# Mutating an antibody Fv against the mouse C8orf82 homolog

Target, UPF0598 protein C8orf82 homolog from Mus musculus: MWPPSGAVRNLALVLARSQRARTCSGVERVSYTQGQSPEPRTREYFYYVDHQGQLFLDDSKMKNFITCFKDLQFLVTFFSRLRPNHSGRYEASFPFLSLCGRERNFLRCEDRPVVFTHLLASDSESPRLSYCGGGEALAIPFEPARLLPLAANGRLYHPAPERAGGVGLVRSALAFELSACFEYGPSSPTVPSHVHWQGRRIALTMDLAPLLPAAPPP

Starting antibody Fv: VH: QVQLVQPGAEVKKPGTSVKLSCKASGYTFTSYWMHWVRQAPGQGLEWIGEINPSGGWKDYNQKFKGRATLTVDKSTSTAYMELSSLRSEDTAVYYCAKEPGYSSRNRSYGMDVWGQGTLLTVSS VL: DIVMTQSPDSLAMSLGERVTLNCKASQSVDTYVSWYQQKPGQSPKLLIYMASKLESGVPDRFSGSGSATDFTLTISSVQAEDVADYHCQQYKDMPDTFGQGTKLEIK

Predicted starting complex, target first:
């Protein structure tokens, strides 16, 4: 079954209750063909995004840095048009959809469809987080008060566009860097209460907690 | 070597049908969409339709209103385009063209390999 | 159907000159445009896809640009072997449609 290894070791977190855990035993394979055309004027493709923010064809045998999509124009188009899958097709297995020309591009995710990979420095005082390999073209304002460390899996989350689920994952390398800025309260040594950012002490709001899955995988 | 081989010419009378062939070699036939495009003498290119050899999915330019039929024979790696109720206006070079496939690193588009074309002449 | 309009209809250039060919879509096609070269008596050959991406094996003197409705194919230094008809194609919406072509000749 999915291992919890490393999930808690970098973040001392205790967060809002998870719902009932569910095993992945009996997961059905979804039947599709890349490039299928179940109706006129439409082609369908199936994608997967990992916890590093790397995009793959869902049926790719090897999923690593060498095999992921890297073309900036494609990644920007794909993720900027991402929305919840309400197409009536593959909704259970592919929660998100990117509509690109005549293509319906179904997306499923290891964690979140938005994975923040870099903090972009700016000459202004408003740093930005970029996601999914899109550089400045896929970036949003960094909101340190809304960082959400999740004790159940040891991961860090941040607001993301509503069309892409409202919450994004902070990639582990970036999360490690940001965690150095956390301050822990005396009554909760495993859950940070504040983040120190640009000389300010900022209380964490925890307002993203209701948006996360209720039953994290074990 | 990737190749699409077509017969050089066909001559037909108005009101009849023709079935044009396109033999593929040098690649996995079922992994790539196949297009049909025609070019009347001195004219531009006109898209007829497309077929996926794996699942048999196909789309047509509405201009051909059921006159064109695309099929494949997987066992011989051959695509076919049948055109019925021929008119003199159907005189053209008919090309088959392969789409590049999707890949895990990049999505390519367009028609990257073309047959040499079959000249169809429709005349009494 | 989306109409692709190419300009000019024809042009004659001296060797080594910079050539710009235009293609205009009747509505936005984003970047779903390809360019083809068709030499006399031959089938078309893919040069550019997705408006700006150079097909493998195509000389780097060819480049493409544009988005939405206005697209260009540029040949930075025309050579004798570049005598051909050039076609643009959109594939955002079905049916796929081609421009009428631009004929390039050498003076």

Binder residues carry H: for the heavy chain or L: for the light chain, and target residues have no prefix. Numbering runs sequentially along each chain rather than by an antibody scheme. All structures and outcomes were computed, not measured, so read every effect on binding as a prediction.

The site spanned loops, strands and helices. Its arginines R43, R81 and R102 and its acids D71 and E103 offered charge pairing, while Y45, Y47, L57 and F74 offered nonpolar surface. Each step was compared with the template, meaning the best design up to that point.

## Step 1: L:M50N + L:M94W

This pair was predicted to be harmless but brought no gain, so the template stayed. L:N50, like the methionine before it, only grazed Q73. In CDR-L3, L:W94 kept methionine's packing against R41, reached R102 and added a backbone hydrogen bond to R41. Meanwhile, H:E50 lost its salt bridge to R102. Gains and losses may have cancelled.

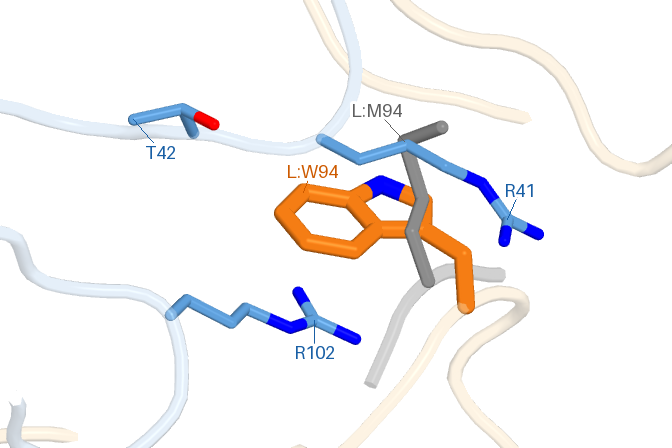
L:M94W beside R41, T42 and R102, with the old side chain gray, the new one orange and target residues blue. The close-ups each come from a single predicted structure, whose polar contacts are dashed; only those that persist from model to model count as bonds in the text.

## Step 2: L:K53Y

The prediction was that this mutation was probably harmful, and it was dropped. L:K53 in CDR-L2 had formed a salt bridge with D71. Tyrosine instead packed against and hydrogen-bonded with D71, Q73 and F74. The broader contact apparently did not repay the loss of lysine's charge pairing and fit.

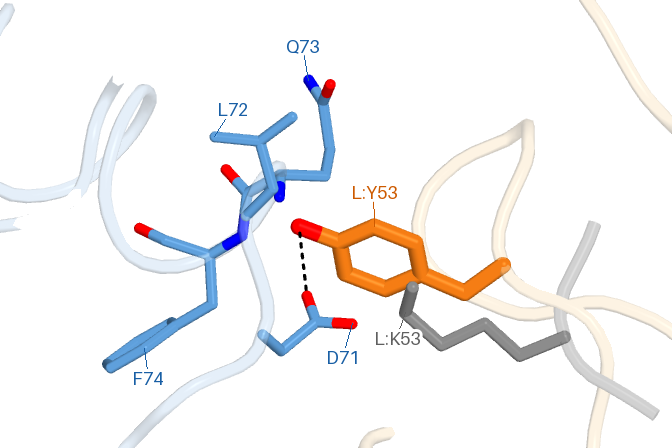
L:K53Y with target residues D71, L72, Q73 and F74.

## Step 3: H:D59N + L:M50W

Together these were predicted to stabilize the complex, and both entered the template. Where L:M50 in CDR-L2 had only brushed Q73, tryptophan lay against the helical residues Q73, F74 and T77. H:N59 in CDR-H2 stayed as loosely associated with S37, P40 and R41 as the aspartate had been. Burial of helix surface by the broad ring is a plausible explanation, but neither mutation was tested alone.

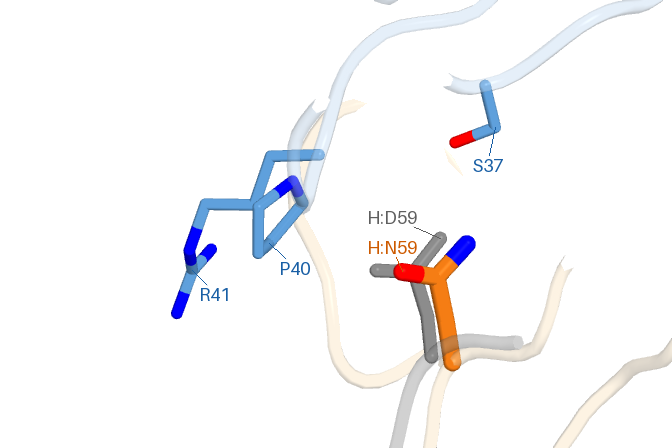
H:D59N near target residues S37, P40 and R41.

## Step 4: L:K53R

Arginine here was predicted to destabilize the complex, so lysine remained. L:R53 preserved the D71 salt bridge and Q73 packing, and added a hydrogen bond to Q73. These local contacts do not explain the result, although elsewhere L:M94 lost its hold on R41. Keeping the positive charge was evidently not enough.

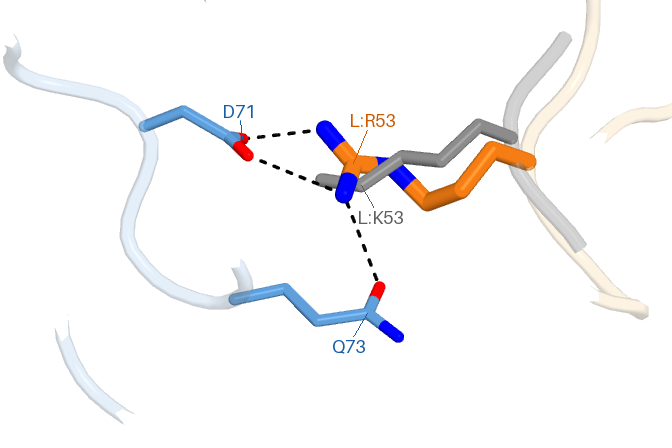
L:K53R with target residues D71 and Q73.

## Step 5: H:R105G

Removing this CDR-H3 side chain was predicted to be helpful, and glycine was carried forward. H:R105 had bonded to K70 only from backbone to backbone, and H:G105 merely skimmed T67 through K70. Nearby, H:Y102 gained packing and a hydrogen bond with Y47, while H:S104 left T67. Glycine's small size and backbone freedom may have let the loop settle more favorably.

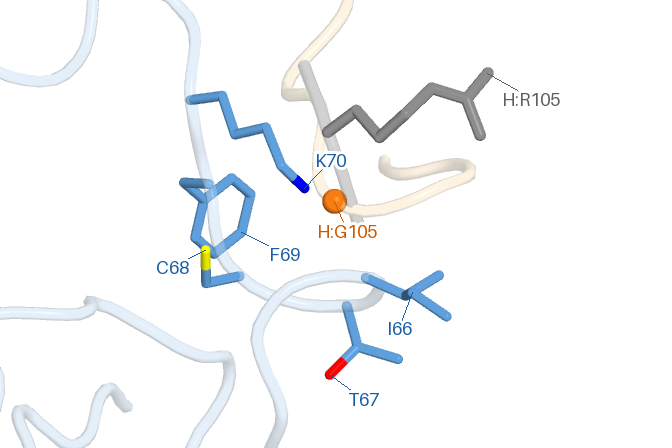
H:R105G beside the target stretch from I66 to K70.

## Step 6: H:W33E

This mutation was predicted to be very harmful and was discarded. H:W33 in CDR-H1 had rested against S37 and R43 while hydrogen-bonding to the G35 backbone. With glutamate, the complex could not be modeled reliably, so its contacts are unknown. An acid near R43 might look attractive, but it offers neither tryptophan's flat face nor its ring NH donor.

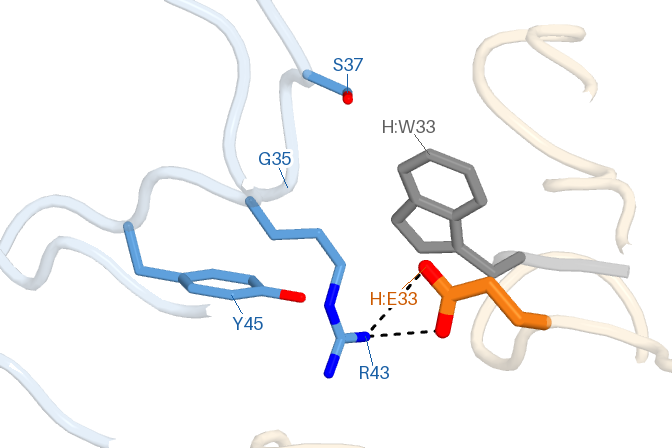
H:W33E with target residues G35, S37, R43 and Y45.

## Step 7: L:M94D

Predicted stability was about unchanged, and the template kept methionine. Aspartate retained the packing and backbone hydrogen bond at R41, and traded packing against R102 for salt bridges with both arginines. The cost of stripping water from charged groups may have offset their attraction.

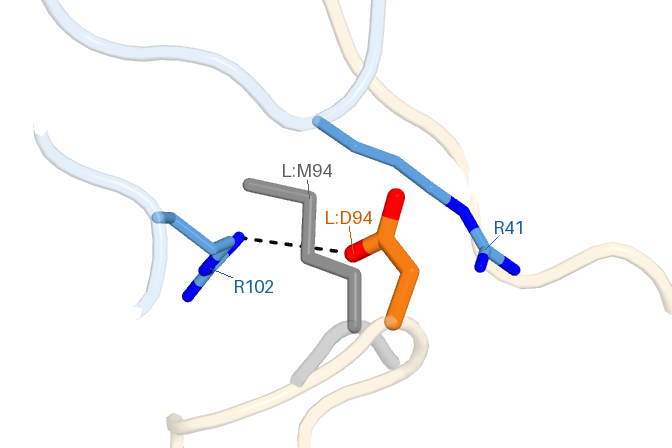
L:M94D with target residues R41 and R102.

## Step 8: L:M94Y

Tyrosine was predicted to be harmless, with no advantage that would change the template. It preserved methionine's contacts with R41 and R102 and added a hydrogen bond to R43. However, H:E50 lost its bridge to R102 and H:Y102 shifted from Y47 to Q34, perhaps leaving an even trade.

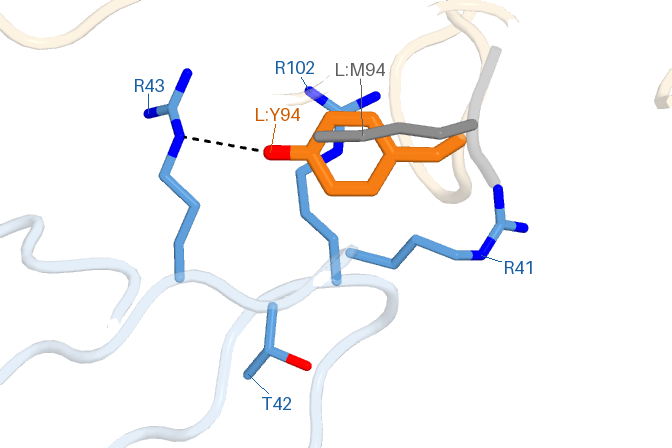
L:M94Y among target residues R41, T42, R43 and R102.

## Step 9: H:W33T

Threonine was predicted to destabilize the complex severely, and tryptophan stayed. No dependable binding arrangement emerged to compare with the old contacts at G35, S37 and R43. Since a neutral replacement fared poorly just as an acidic one had, the missing ring seems the likeliest shared cause.

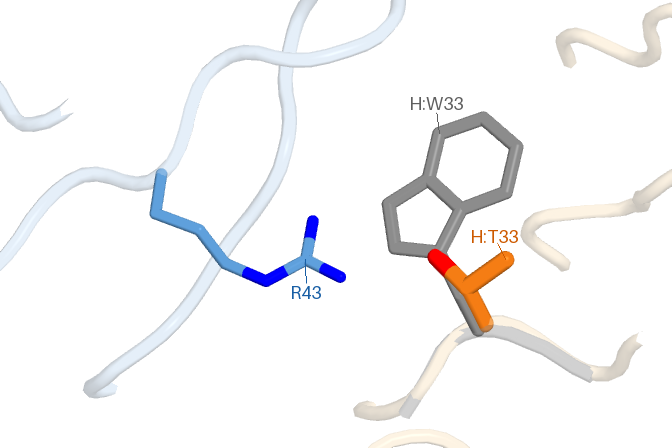
H:W33T near target R43, with the old binder overlaid on the new pose.

## Step 10: H:E50M

A strongly harmful effect was predicted, so this CDR-H2 mutation was rejected. Glutamate had formed salt bridges with R43 and R102, whereas methionine only leaned against R43. H:Y102 also lost contacts with Y45 and Y47. New hydrogen bonds from other CDR-H2 residues did not compensate, suggesting that these arginines needed a countercharge here.

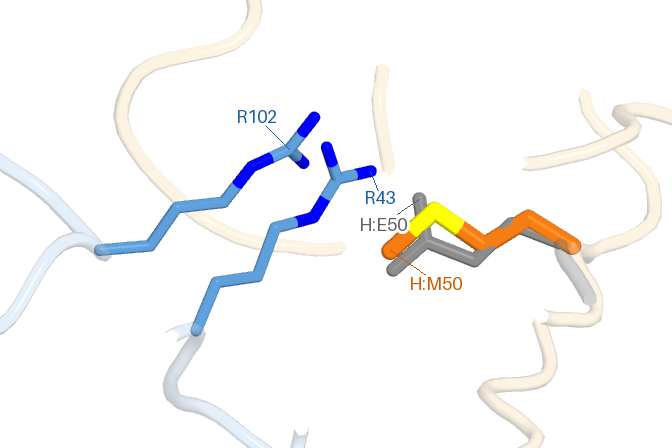
H:E50M with target residues R43 and R102.

## Step 11: L:M94W

On its own, this mutation was predicted to stabilize the complex, and it joined the template. Tryptophan kept methionine's contacts and extended the packing to T42 and R43. L:D93 gained a salt bridge to R41, and both it and L:Y91 made backbone hydrogen bonds to R102, although H:E50 lost its R102 bridge.

Broad aromatic rings pack well against arginine, and tryptophan's greater area may explain its edge over tyrosine. The same mutation had brought no gain in step 1, where either L:M50N or the earlier template could have masked it.

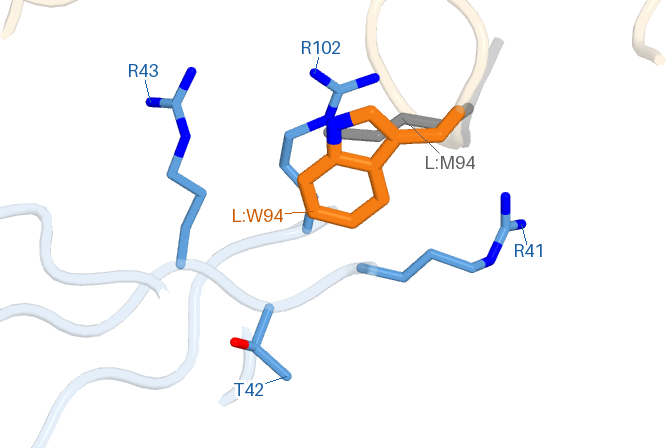
L:M94W among target residues R41, T42, R43 and R102.

## Step 12: H:G105L

Leucine was predicted to be very harmful, so glycine was retained. Like glycine, it made only glancing contact, now with I66 and K70. Elsewhere, H:W33 lost its hydrogen bond to G35, and H:Y102 lost its Y47 hydrogen bond and F69 packing. With both arginine and leucine trailing glycine, this position probably acted through loop shape.

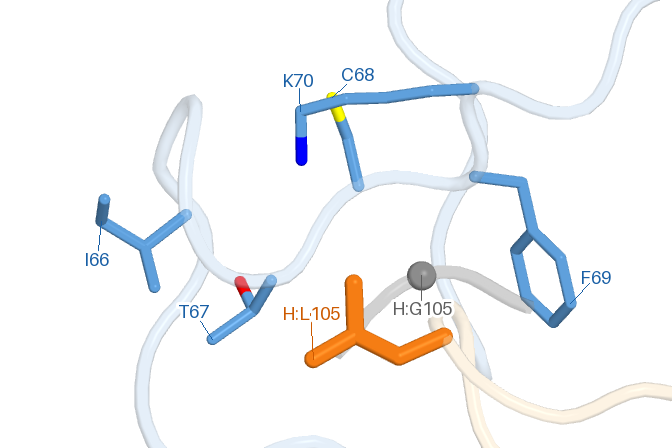
H:G105L beside target residues I66 through K70.

## Step 13: L:P95Q

This CDR-L3 mutation was predicted to destabilize the complex and was not kept. Glutamine packed against R41, which proline had scarcely reached. Although H:E50 regained its R102 bridge, L:Y91, L:K92 and L:D93 lost contacts with R102, G101 and R41, respectively. Proline's rigidity may have held those neighbors in place.

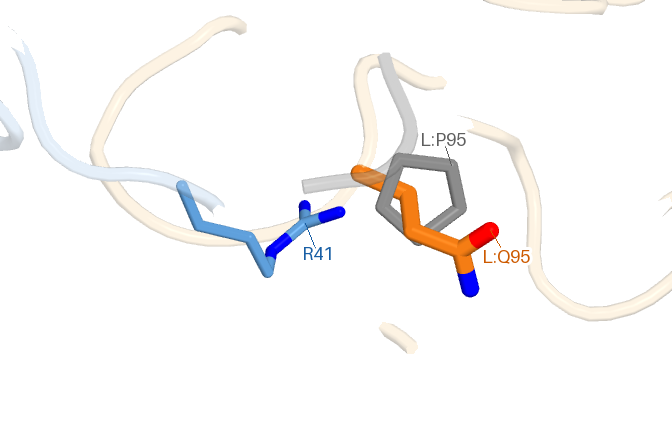
L:P95Q next to target R41.

## Step 14: H:N106W + L:D93R

The combination was predicted to be harmful, leaving the template unchanged. H:N106 in CDR-H3 had lightly brushed F69 and D71, and tryptophan only grazed F69. L:D93 had held R41 and R102, but arginine there found no lasting partner. Repulsion from this basic patch is a reasonable inference, though the two mutations' effects cannot be separated.

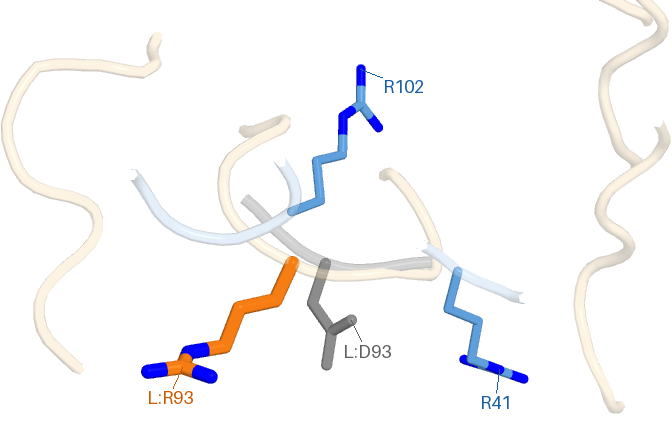
L:D93R with target residues R41 and R102.

## The final design: H:D59N + H:R105G + L:M50W + L:M94W

The template from step 11 ranked highest in the series. It was predicted to form a far more stable complex than the start, with a confidently modeled interface.

Final sequence: VH: QVQLVQPGAEVKKPGTSVKLSCKASGYTFTSYWMHWVRQAPGQGLEWIGEINPSGGWKNYNQKFKGRATLTVDKSTSTAYMELSSLRSEDTAVYYCAKEPGYSSGNRSYGMDVWGQGTLLTVSS VL: DIVMTQSPDSLAMSLGERVTLNCKASQSVDTYVSWYQQKPGQSPKLLIYWASKLESGVPDRFSGSGSATDFTLTISSVQAEDVADYHCQQYKDWPDTFGQGTKLEIK

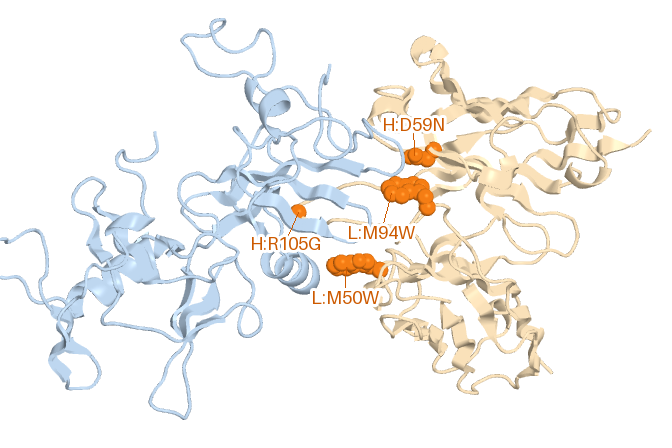
The final complex, with the target pale blue, the binder pale orange and side chains that differ from the start as orange spheres.

## What this target wants from a binder

Around R41, R43 and R102, the predictions favored large aromatic rings supported by acids. H:W33 and L:W94 supplied the rings, H:E50 paired with R43, and L:D93 paired with R41. Along the helix, they favored lysine at L:53 opposite D71 and tryptophan at L:50, although the latter was only assessed together with H:D59N.

Several untested positions also carried the modeled interface. H:E99, L:D96 and L:D30 paired with target arginines, H:R107 and H:Y109 engaged E103, H:Y102 covered the patch around Y47, and L:Y32 lay against C100 and G101.

The predictions also favored H:G105 and L:P95, which hardly met the target but probably shaped their loops. They argued against shrinking H:W33, making H:E50 nonpolar, adding bulk at H:105 and, less certainly, placing positive charge at L:93. Extra contacts at the mutated residue were no guarantee of better predicted binding, so each mutation had to be judged across the whole interface.